The target was the ascorbate-specific PTS system EIIA component from Fusobacterium.

Target sequence: MLEKDIRSKVNIIDSIENWEKAIKLAAKPLLLDNSVTENYVRAMVNNVRKFGAYIVINDTIALAHSRPEDGVMRNCLSLLKINEGVVFDENLGDKVYLIFVLGAVSNRSHIDILLKLMEIIDNHDMVQRLIDATSIATLIEILQEVI

Starting binder sequence: MYSAIIFFKTKEGDLLIYIYKAKSDDLEEAKKEVKEFVKKKRPKDFDYVMLVFRKEKDGKYYEVETIDFKPEDLV

In silico complex, binder last:
């Protein structure tokens, strides 16, 4: 179990201006409970500027992360669902609807969290259920089937 | 089914994580697929890459093998 207070780490919004604001908003619950630092959020945004939209997986999901030394205080995970989606790569135009923010204190922790998260990401029906969800309670129920 | 978690470290210490789902059910063929993906996605200045291979069974993923190498090993 990665999160005891998962309700504060799962959020839904209708729309957002751009991917940078989306990453910052997705990370906000982890900042507020001191799971990550302001530097970690800056590093995640800078990584996308530097390396492009490498965090986009399966076209509809982004996995925002950076190295532990950028400011991870404890293992953590948040989810932001954006009903209208947000574009990370203007050339492709695909919309990301689900932004996970991942903080892990070590490579082992990254692997452990990702093993569980992949049970969701690779399950087409489960991803569609997340995208179709209209409440935080429903999102949490779906996530709790795995995490 | 096989997939890989791919960890790139750059010489500046940046960490980039990719996830690749292999099409093949054979581990050695899956490794070849992942190696080609790594060649396409690698940061210009990567210092090393670690591949954590996983097998899917009944909706769950199990760790199978971890491989790491340097740019010169990507031939």
């Amino acid at each position: 179990m990665l999160e005891k207070d998962i309700r504060s780490k799962v959020n839904i919004i209708d729309s957002i201006e751009n991917w940078e604001k989306a990453i910052k908003l997705a990370a906000k619950p982890l900042l507020l409970d001191n799971s990550v630092t302001e530097n970690y959020v800056r590093a995640m945004v800078n990584n996308v500027r530097k390396f492009g939209a490498y965090i986009v997986i399966n076209d509809t999901i982004a996995l925002a992360h950076s190295r532990p030394e950028d400011g991870v205080m404890r293992n953590c995970l948040s989810l932001l669902k954006i009903n209208e989606g947000v574009v990370f790569d203007e050339n492709l135009g695909d919309k990301v609807y689900l932004i996970f923010v991942l903080g892990a204190v070590s490579n082992r922790s990254h692997i452990d969290i990702l093993l569980k998260l992949m049970e969701i990401i690779d399950n087409h029906d489960m991803v569609q259920r997340l995208i179709d969800a209209t409440s935080i309670a429903t999102l949490i129920e779906i996530l709790q089937e795995v995490i | 089914m096989y997939s890989a978690i791919i960890f790139f470290k750059t010489k500046e210490g940046d960490l980039l994580i990719y996830i690749y789902k292999a099409k093949s059910d054979d581990l050695e063929e899956a490794k070849k697929e992942v190696k080609e993906f790594v060649k396409k996605k690698r940061p210009k200045d990567f210092d090393y890459v670690m591949l954590v291979f996983r097998k899917e069974k009944d909706g769950k993923y199990y760790e199978v093998e971890t491989i790491d190498f340097k740019p010169e090993d990507l031939v």

All structures and binding outcomes here were computational predictions, and none was measured experimentally.

## Round 1

Evaluated binder Phe7 to Met. This design was predicted to bind more strongly than the starting one. On the binder's first strand, Met7 kept the phenylalanine's contacts with target His110 and Ile111 and also reached Asn107, perhaps because a flexible side chain followed that helix more easily. It became the template.

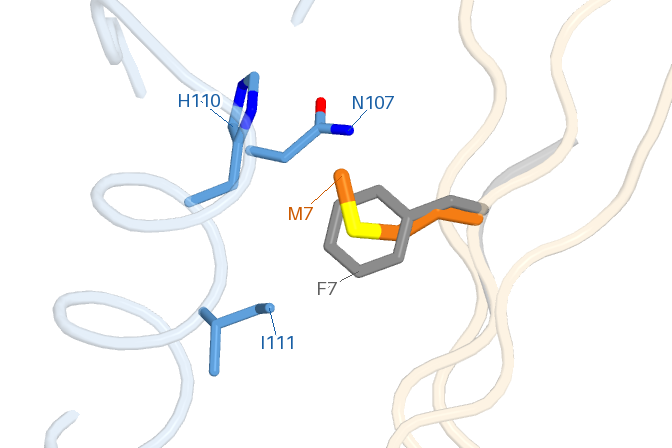
Phe7 to Met beside target Asn107, His110 and Ile111, with the old side chain gray, the new one orange and target residues blue. Dashes in these pictures mark polar contacts in a single prediction; only those that persist from model to model count as bonds in the text.

## Round 2

Glu12 to Ser with Leu15 to Ala was evaluated, and the predicted effect was strongly unfavorable. In the template, loop residue Glu12 paired with target Lys50, and second-strand Leu15 lay against target Arg67. The shorter side chains probably could do neither, but no reliable pose emerged to check this.

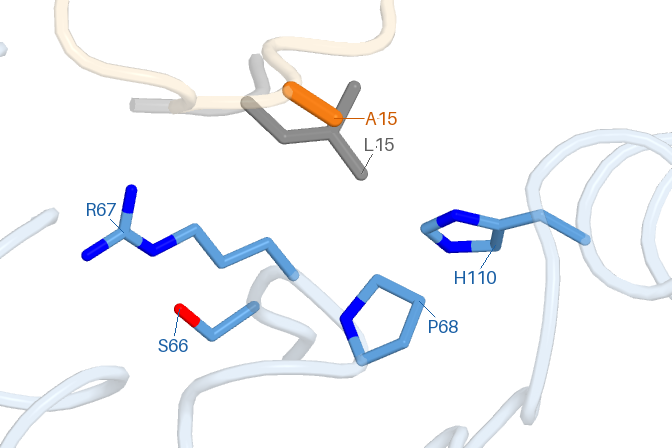
Leu15 to Ala near target Ser66, Arg67, Pro68 and His110.

## Round 3

With Thr10 to Val and Tyr48 to Gln, predicted affinity was much lower than the template's. Binder Thr10 had rested on target Phe51, while Tyr48 only grazed target Asn107. The variant could not be placed with confidence, and these modest contacts did not explain so large a drop.

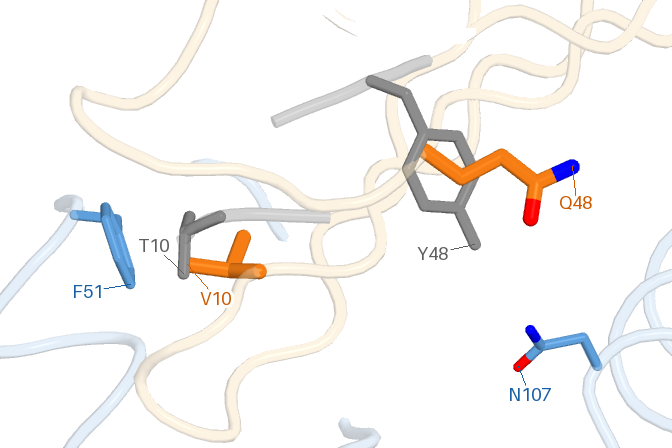
Thr10 to Val and Tyr48 to Gln, with target Phe51 and Asn107.

## Round 4

The sequence containing Tyr61 to Arg and Glu63 to Lys was predicted to bind far more loosely. On the fourth strand, Arg61 formed salt bridges with target Glu119 and Asp122 but gave up the tyrosine's packing against Met118. Lys63 lost the glutamate's salt bridge to target Arg108. The pose shifted, pulling binder Met7 off target Asn107 and His110. The new charge pairs apparently did not offset these losses.

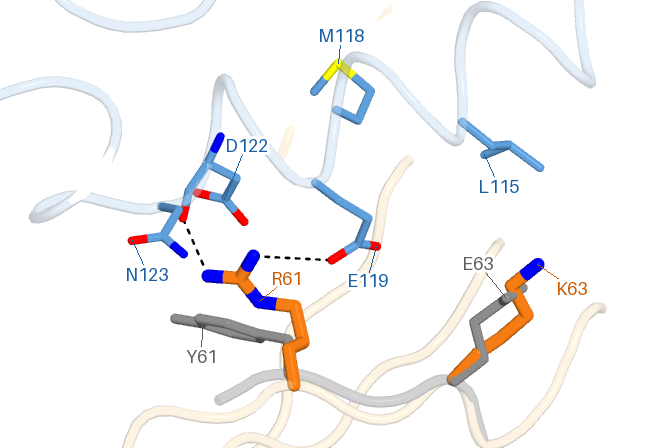
Tyr61 to Arg and Glu63 to Lys, with the old binder laid onto the new pose, near target Met118, Glu119 and Asp122.

## Round 5

Annotation for Tyr18 to Trp, Ile19 to Thr and Lys21 to Glu: strongly affinity-reducing in the prediction. These second-strand positions had touched target Tyr54, Met118 and Asp122, respectively. No dependable pose was obtained. Added bulk at 18, less hydrophobic surface at 19 or an acid facing target Asp122 could each have contributed.

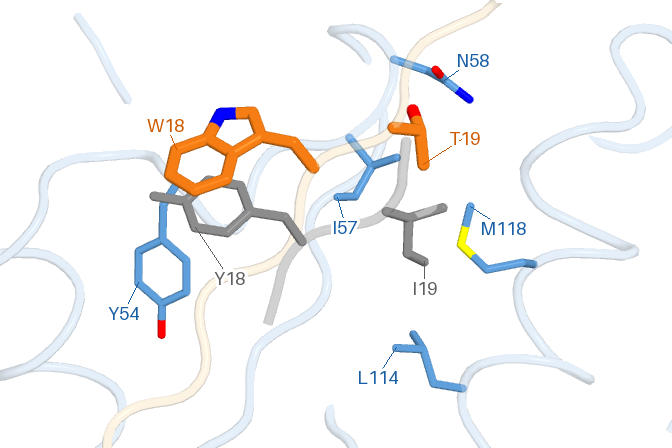
Tyr18 to Trp and Ile19 to Thr near target Tyr54, Ile57 and Met118.

## Round 6

Evaluated Arg54 to Val with Tyr62 to Glu. This binder was predicted to bind much more strongly. On the third strand, Val54 kept the arginine's contacts with target Leu115 and Met118, while position 62 had no stable target contact before or after. Binder Ile5 gained target Met118, and Met7 lost target Ile111. Removing a charge from a hydrophobic patch was a plausible explanation, though neither mutation was tested alone. Both entered the template.

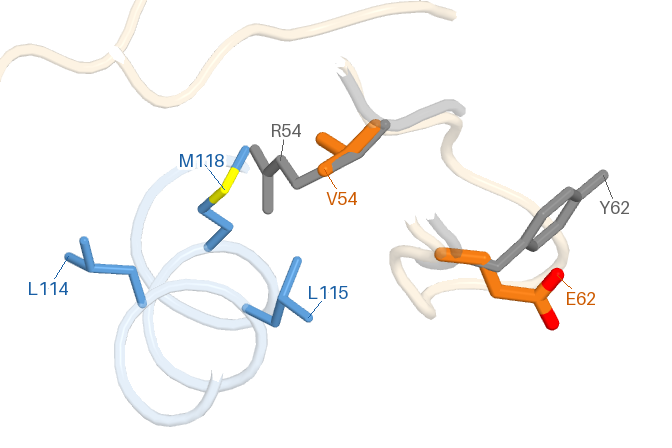
Arg54 to Val and Tyr62 to Glu, with target Leu114, Leu115 and Met118.

## Round 7

For Leu15 to Glu with Lys60 to Leu, the computed call was strongly unfavorable. Glu15 still lay against target Arg67 but formed no salt bridge, and binder Glu12 lost its backbone hydrogen bond to that arginine. Leu60 removed a positive charge near target Lys116 but only brushed Glu119. Any relief from repulsion seemed outweighed by the disturbance around target Arg67.

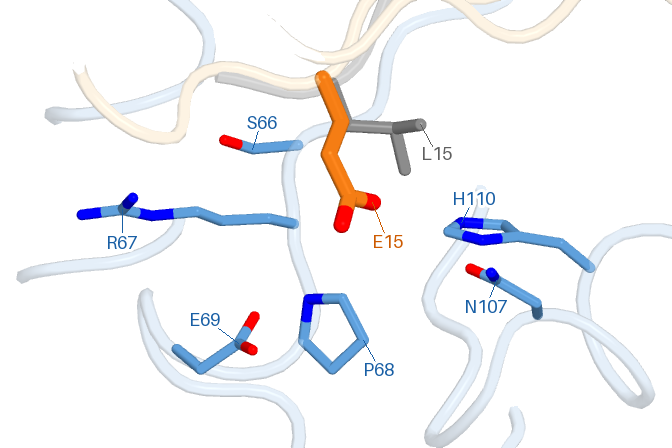
Leu15 to Glu near target Arg67, Glu69 and His110.

## Round 8

The Glu12 to Asp variant had about the same predicted affinity as the template. The shorter acid preserved both the salt bridge to target Lys50 and the backbone hydrogen bond to target Arg67, suggesting that this loop accepted either length. The template kept Glu12.

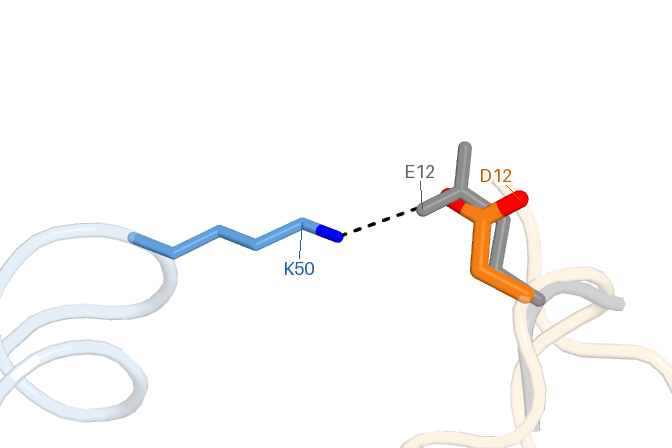
Glu12 to Asp beside target Lys50.

## Round 9

The sequence containing Leu16 to Glu bound far more loosely in the model. The second-strand leucine had packed against target Phe51 and Tyr54, and glutamate retained only Tyr54. Binder Glu12 also lost its links to target Lys50 and Arg67, although binder Lys9 gained a salt bridge to target Glu69. As the sole mutation, it suggested that this aromatic patch needed a hydrophobic partner.

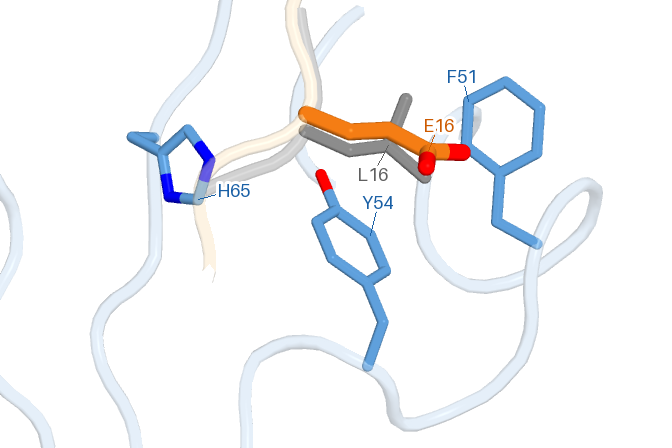
Leu16 to Glu with target Phe51, Tyr54 and His65.

## Round 10

Annotation for Asp14 to Gly, Ile17 to Leu and Ile19 to Leu: predicted to be affinity-reducing. Gly14 gave up the aspartate's salt bridge to target Lys50 and its contact with Phe51. Leu17 kept target His65 and Leu114 but lost His110, while Leu19 stayed on target Met118. Binder residues 10, 14 and 15 gained backbone hydrogen bonds to the target and Glu12 lost its own, an exchange that apparently did not replace the side-chain contacts.

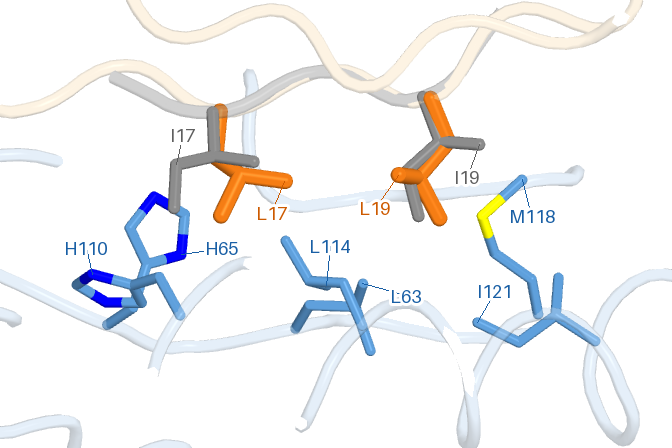
Ile17 to Leu and Ile19 to Leu near target His65, His110, Leu114 and Met118.

## Round 11

Evaluated Ile5 to Leu. This binder was expected to bind about as strongly as the template. Both side chains reached from the first strand to target Ile111, Leu114 and Met118, so the branching pattern seemed to matter little. Ile5 was retained.

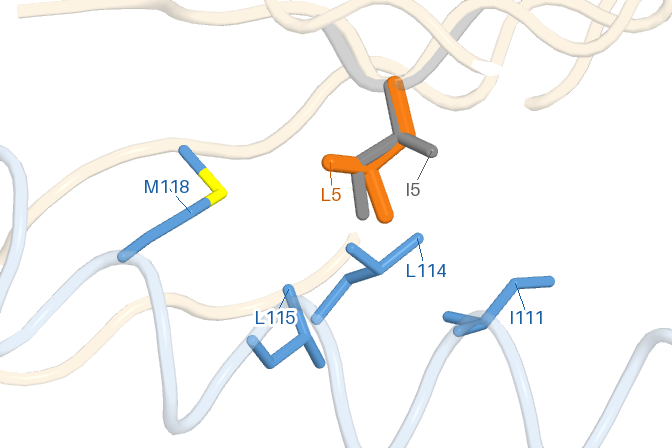
Ile5 to Leu facing target Ile111, Leu114, Leu115 and Met118.

## Round 12

Met7 to Phe with Tyr61 to Phe was evaluated, and the predicted effect was roughly neutral. Phe7 exchanged target Asn107 for Ile111. Phe61 kept the packing against target Met118, Glu119 and Asp122 but lost the hydrogen bond to Asp122, which paired with binder Lys21 instead. Methionine's earlier advantage may have been masked or may have depended on its surroundings. The template was unchanged.

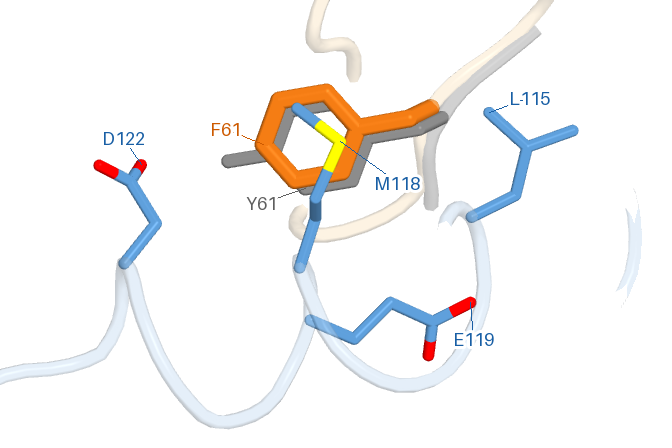
Tyr61 to Phe with target Met118, Glu119 and Asp122.

## Round 13

With Ile19 to Arg and Pro43 to Glu, predicted affinity was lower. Arg19 stayed on target Met118 and added a salt bridge to Asp122, while loop residue 43 lost its faint contact with target Phe51. Binder Glu12 again lost its backbone bond to target Arg67. A charge beside the hydrophobic patch or a loop loosened by losing proline might have been responsible.

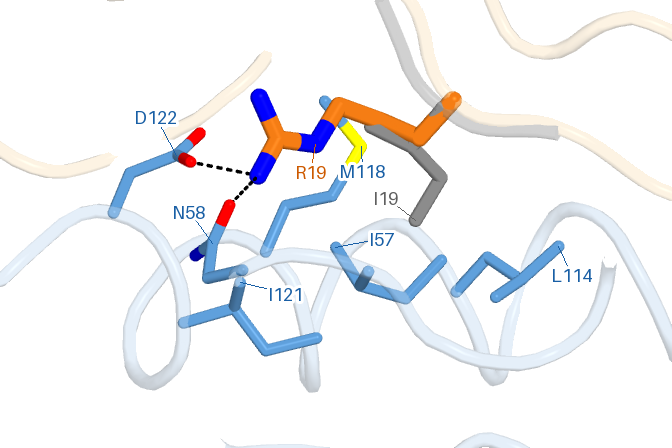
Ile19 to Arg near target Ile57, Met118 and Asp122.

## Round 14

The sequence containing Lys60 to Arg and Tyr61 to Trp bound with about the same predicted tightness. Arg60 left a positive charge near target Lys116. Trp61 covered the same target residues as tyrosine without the hydrogen bond to Asp122, which again paired with binder Lys21. Position 61 appeared to accept different aromatic rings. Neither mutation was kept.

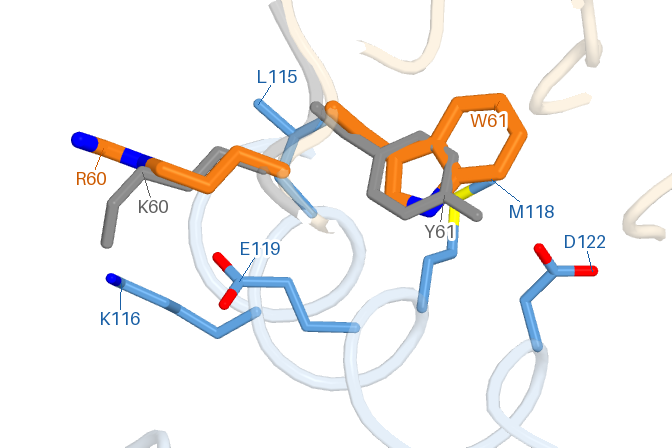
Lys60 to Arg and Tyr61 to Trp near target Lys116, Met118, Glu119 and Asp122.

## Round 15

Annotation for Leu16 to Asp, Tyr18 to Met and Tyr61 to Val: expected to reduce affinity greatly. The original residues had covered target Phe51, Tyr54 and the helix around Met118, and the variant had no trustworthy pose. The acid at 16 echoed round 9, but losing the aromatic rings may also have mattered.

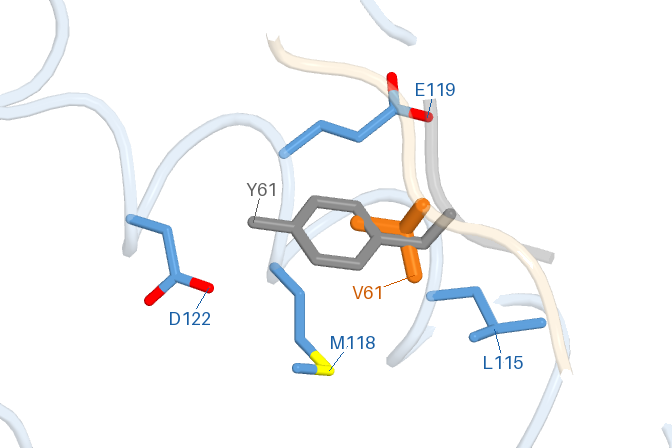
Tyr61 to Val beside target Met118, Glu119 and Asp122.

## Round 16

Evaluated Ile19 to Trp, Val52 to Pro and Lys60 to Ser. This binder was predicted to bind much more weakly. Trp19 and Pro52 still touched target Met118 and Ile111, respectively, and Ser60 hydrogen-bonded to target Glu119. However, binder Ile5 and Val54 both lost target Met118. Tryptophan may have crowded them out, and proline, lacking a backbone NH, may have distorted the third strand.

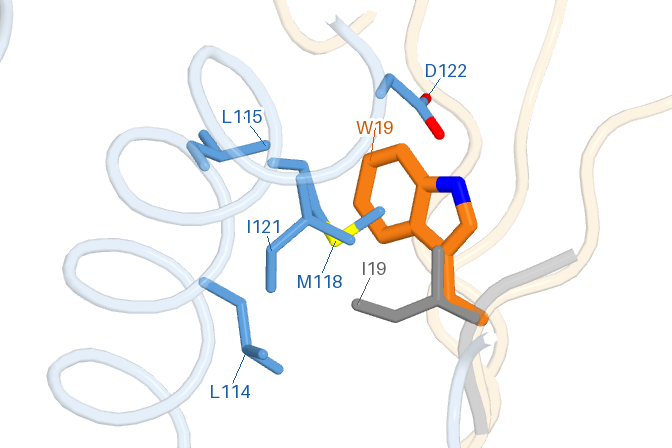
Ile19 to Trp near target Leu114, Met118 and Ile121.

## Round 17

For Leu16 to Tyr, Ile17 to Phe and Lys60 to Arg, the modelled effect was strongly unfavorable. Tyr16 kept target Phe51 and Tyr54, but binder Thr10 lost Phe51. Phe17 reached target Leu63 and Leu102 while losing His110 and the backbone hydrogen bond to His65. Arg60 only skimmed target Glu119 and had been tolerated in round 14, so the new rings were the likelier cause, perhaps by displacing the second strand.

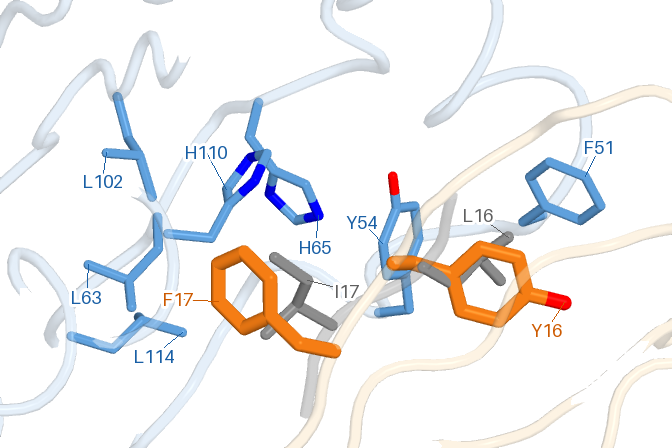
Leu16 to Tyr and Ile17 to Phe among target Phe51, Tyr54, Leu63, His65 and Leu102.

## Round 18

With Ile5 to Phe, Tyr61 to Phe and Glu62 to Ile, predicted affinity was higher. Phe5 added target Leu115 to the isoleucine's contacts with Ile111, Leu114 and Met118, although binder Val54 lost Met118. Phe61 kept the tyrosine's packing, and binder Lys21 paired with target Asp122 as the hydroxyl's bond disappeared. Ile62 lightly touched target Leu115. Fuller hydrophobic coverage may have helped, but no mutation could be credited individually. All were carried forward.

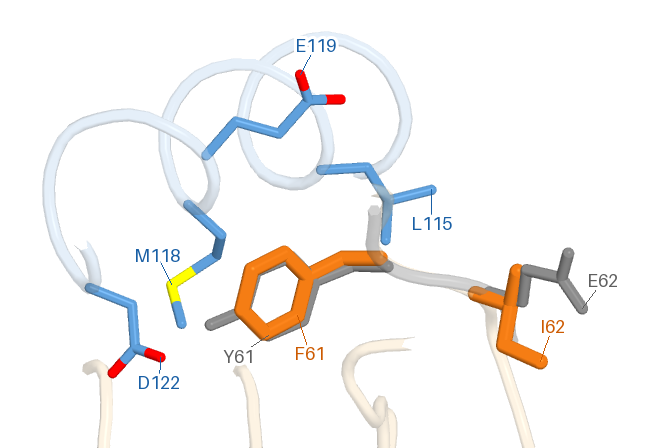
Tyr61 to Phe and Glu62 to Ile near target Leu115, Met118, Glu119 and Asp122.

## Final design and target preferences

The last template was the best overall, with a confidently modelled interface and much stronger predicted binding than the start. It carried Ile5 to Phe, Phe7 to Met, Arg54 to Val, Tyr61 to Phe and Tyr62 to Ile.

Final binder sequence: MYSAFIMFKTKEGDLLIYIYKAKSDDLEEAKKEVKEFVKKKRPKDFDYVMLVFVKEKDGKFIEVETIDFKPEDLV

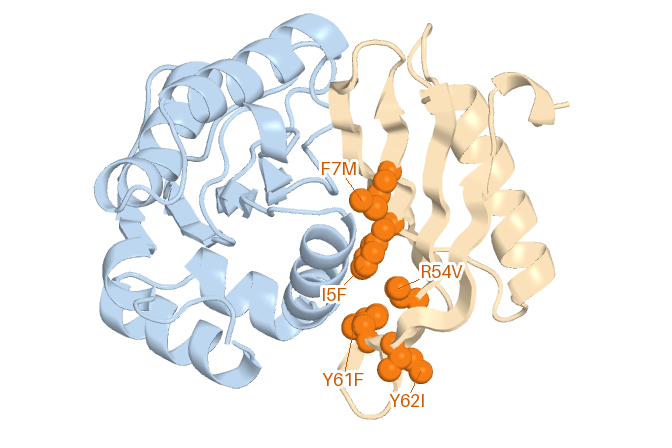
The final complex, with the target pale blue, the binder pale orange and side chains that differ from the start as orange spheres.

The predictions favored hydrophobic coverage of the target helix bearing Ile111, Leu114, Leu115 and Met118, supplied by binder Phe5, Ile19, Val52, Val54 and an aromatic residue at 61. Binder Met7 suited target Asn107 and His110, though its edge over phenylalanine was not consistent.

On the second strand, they favored binder Leu15 against target Arg67, Leu16 and Tyr18 against the target's Phe51 and Tyr54 patch, and Ile17 with its backbone bonded to target His65. Around these contacts, the best design placed acids at binder 12 and 14 for target Lys50, Glu63 for target Arg108, and Lys21 for target Asp122.

The clearest thing to avoid was an acid at binder 16. Evidence from combined mutations also argued against charges replacing hydrophobic packing, large rings at binder 16, 17 or 19, and proline within a strand. Designs that lost the backbone bond from binder Glu12 to target Arg67 were consistently predicted to bind more weakly.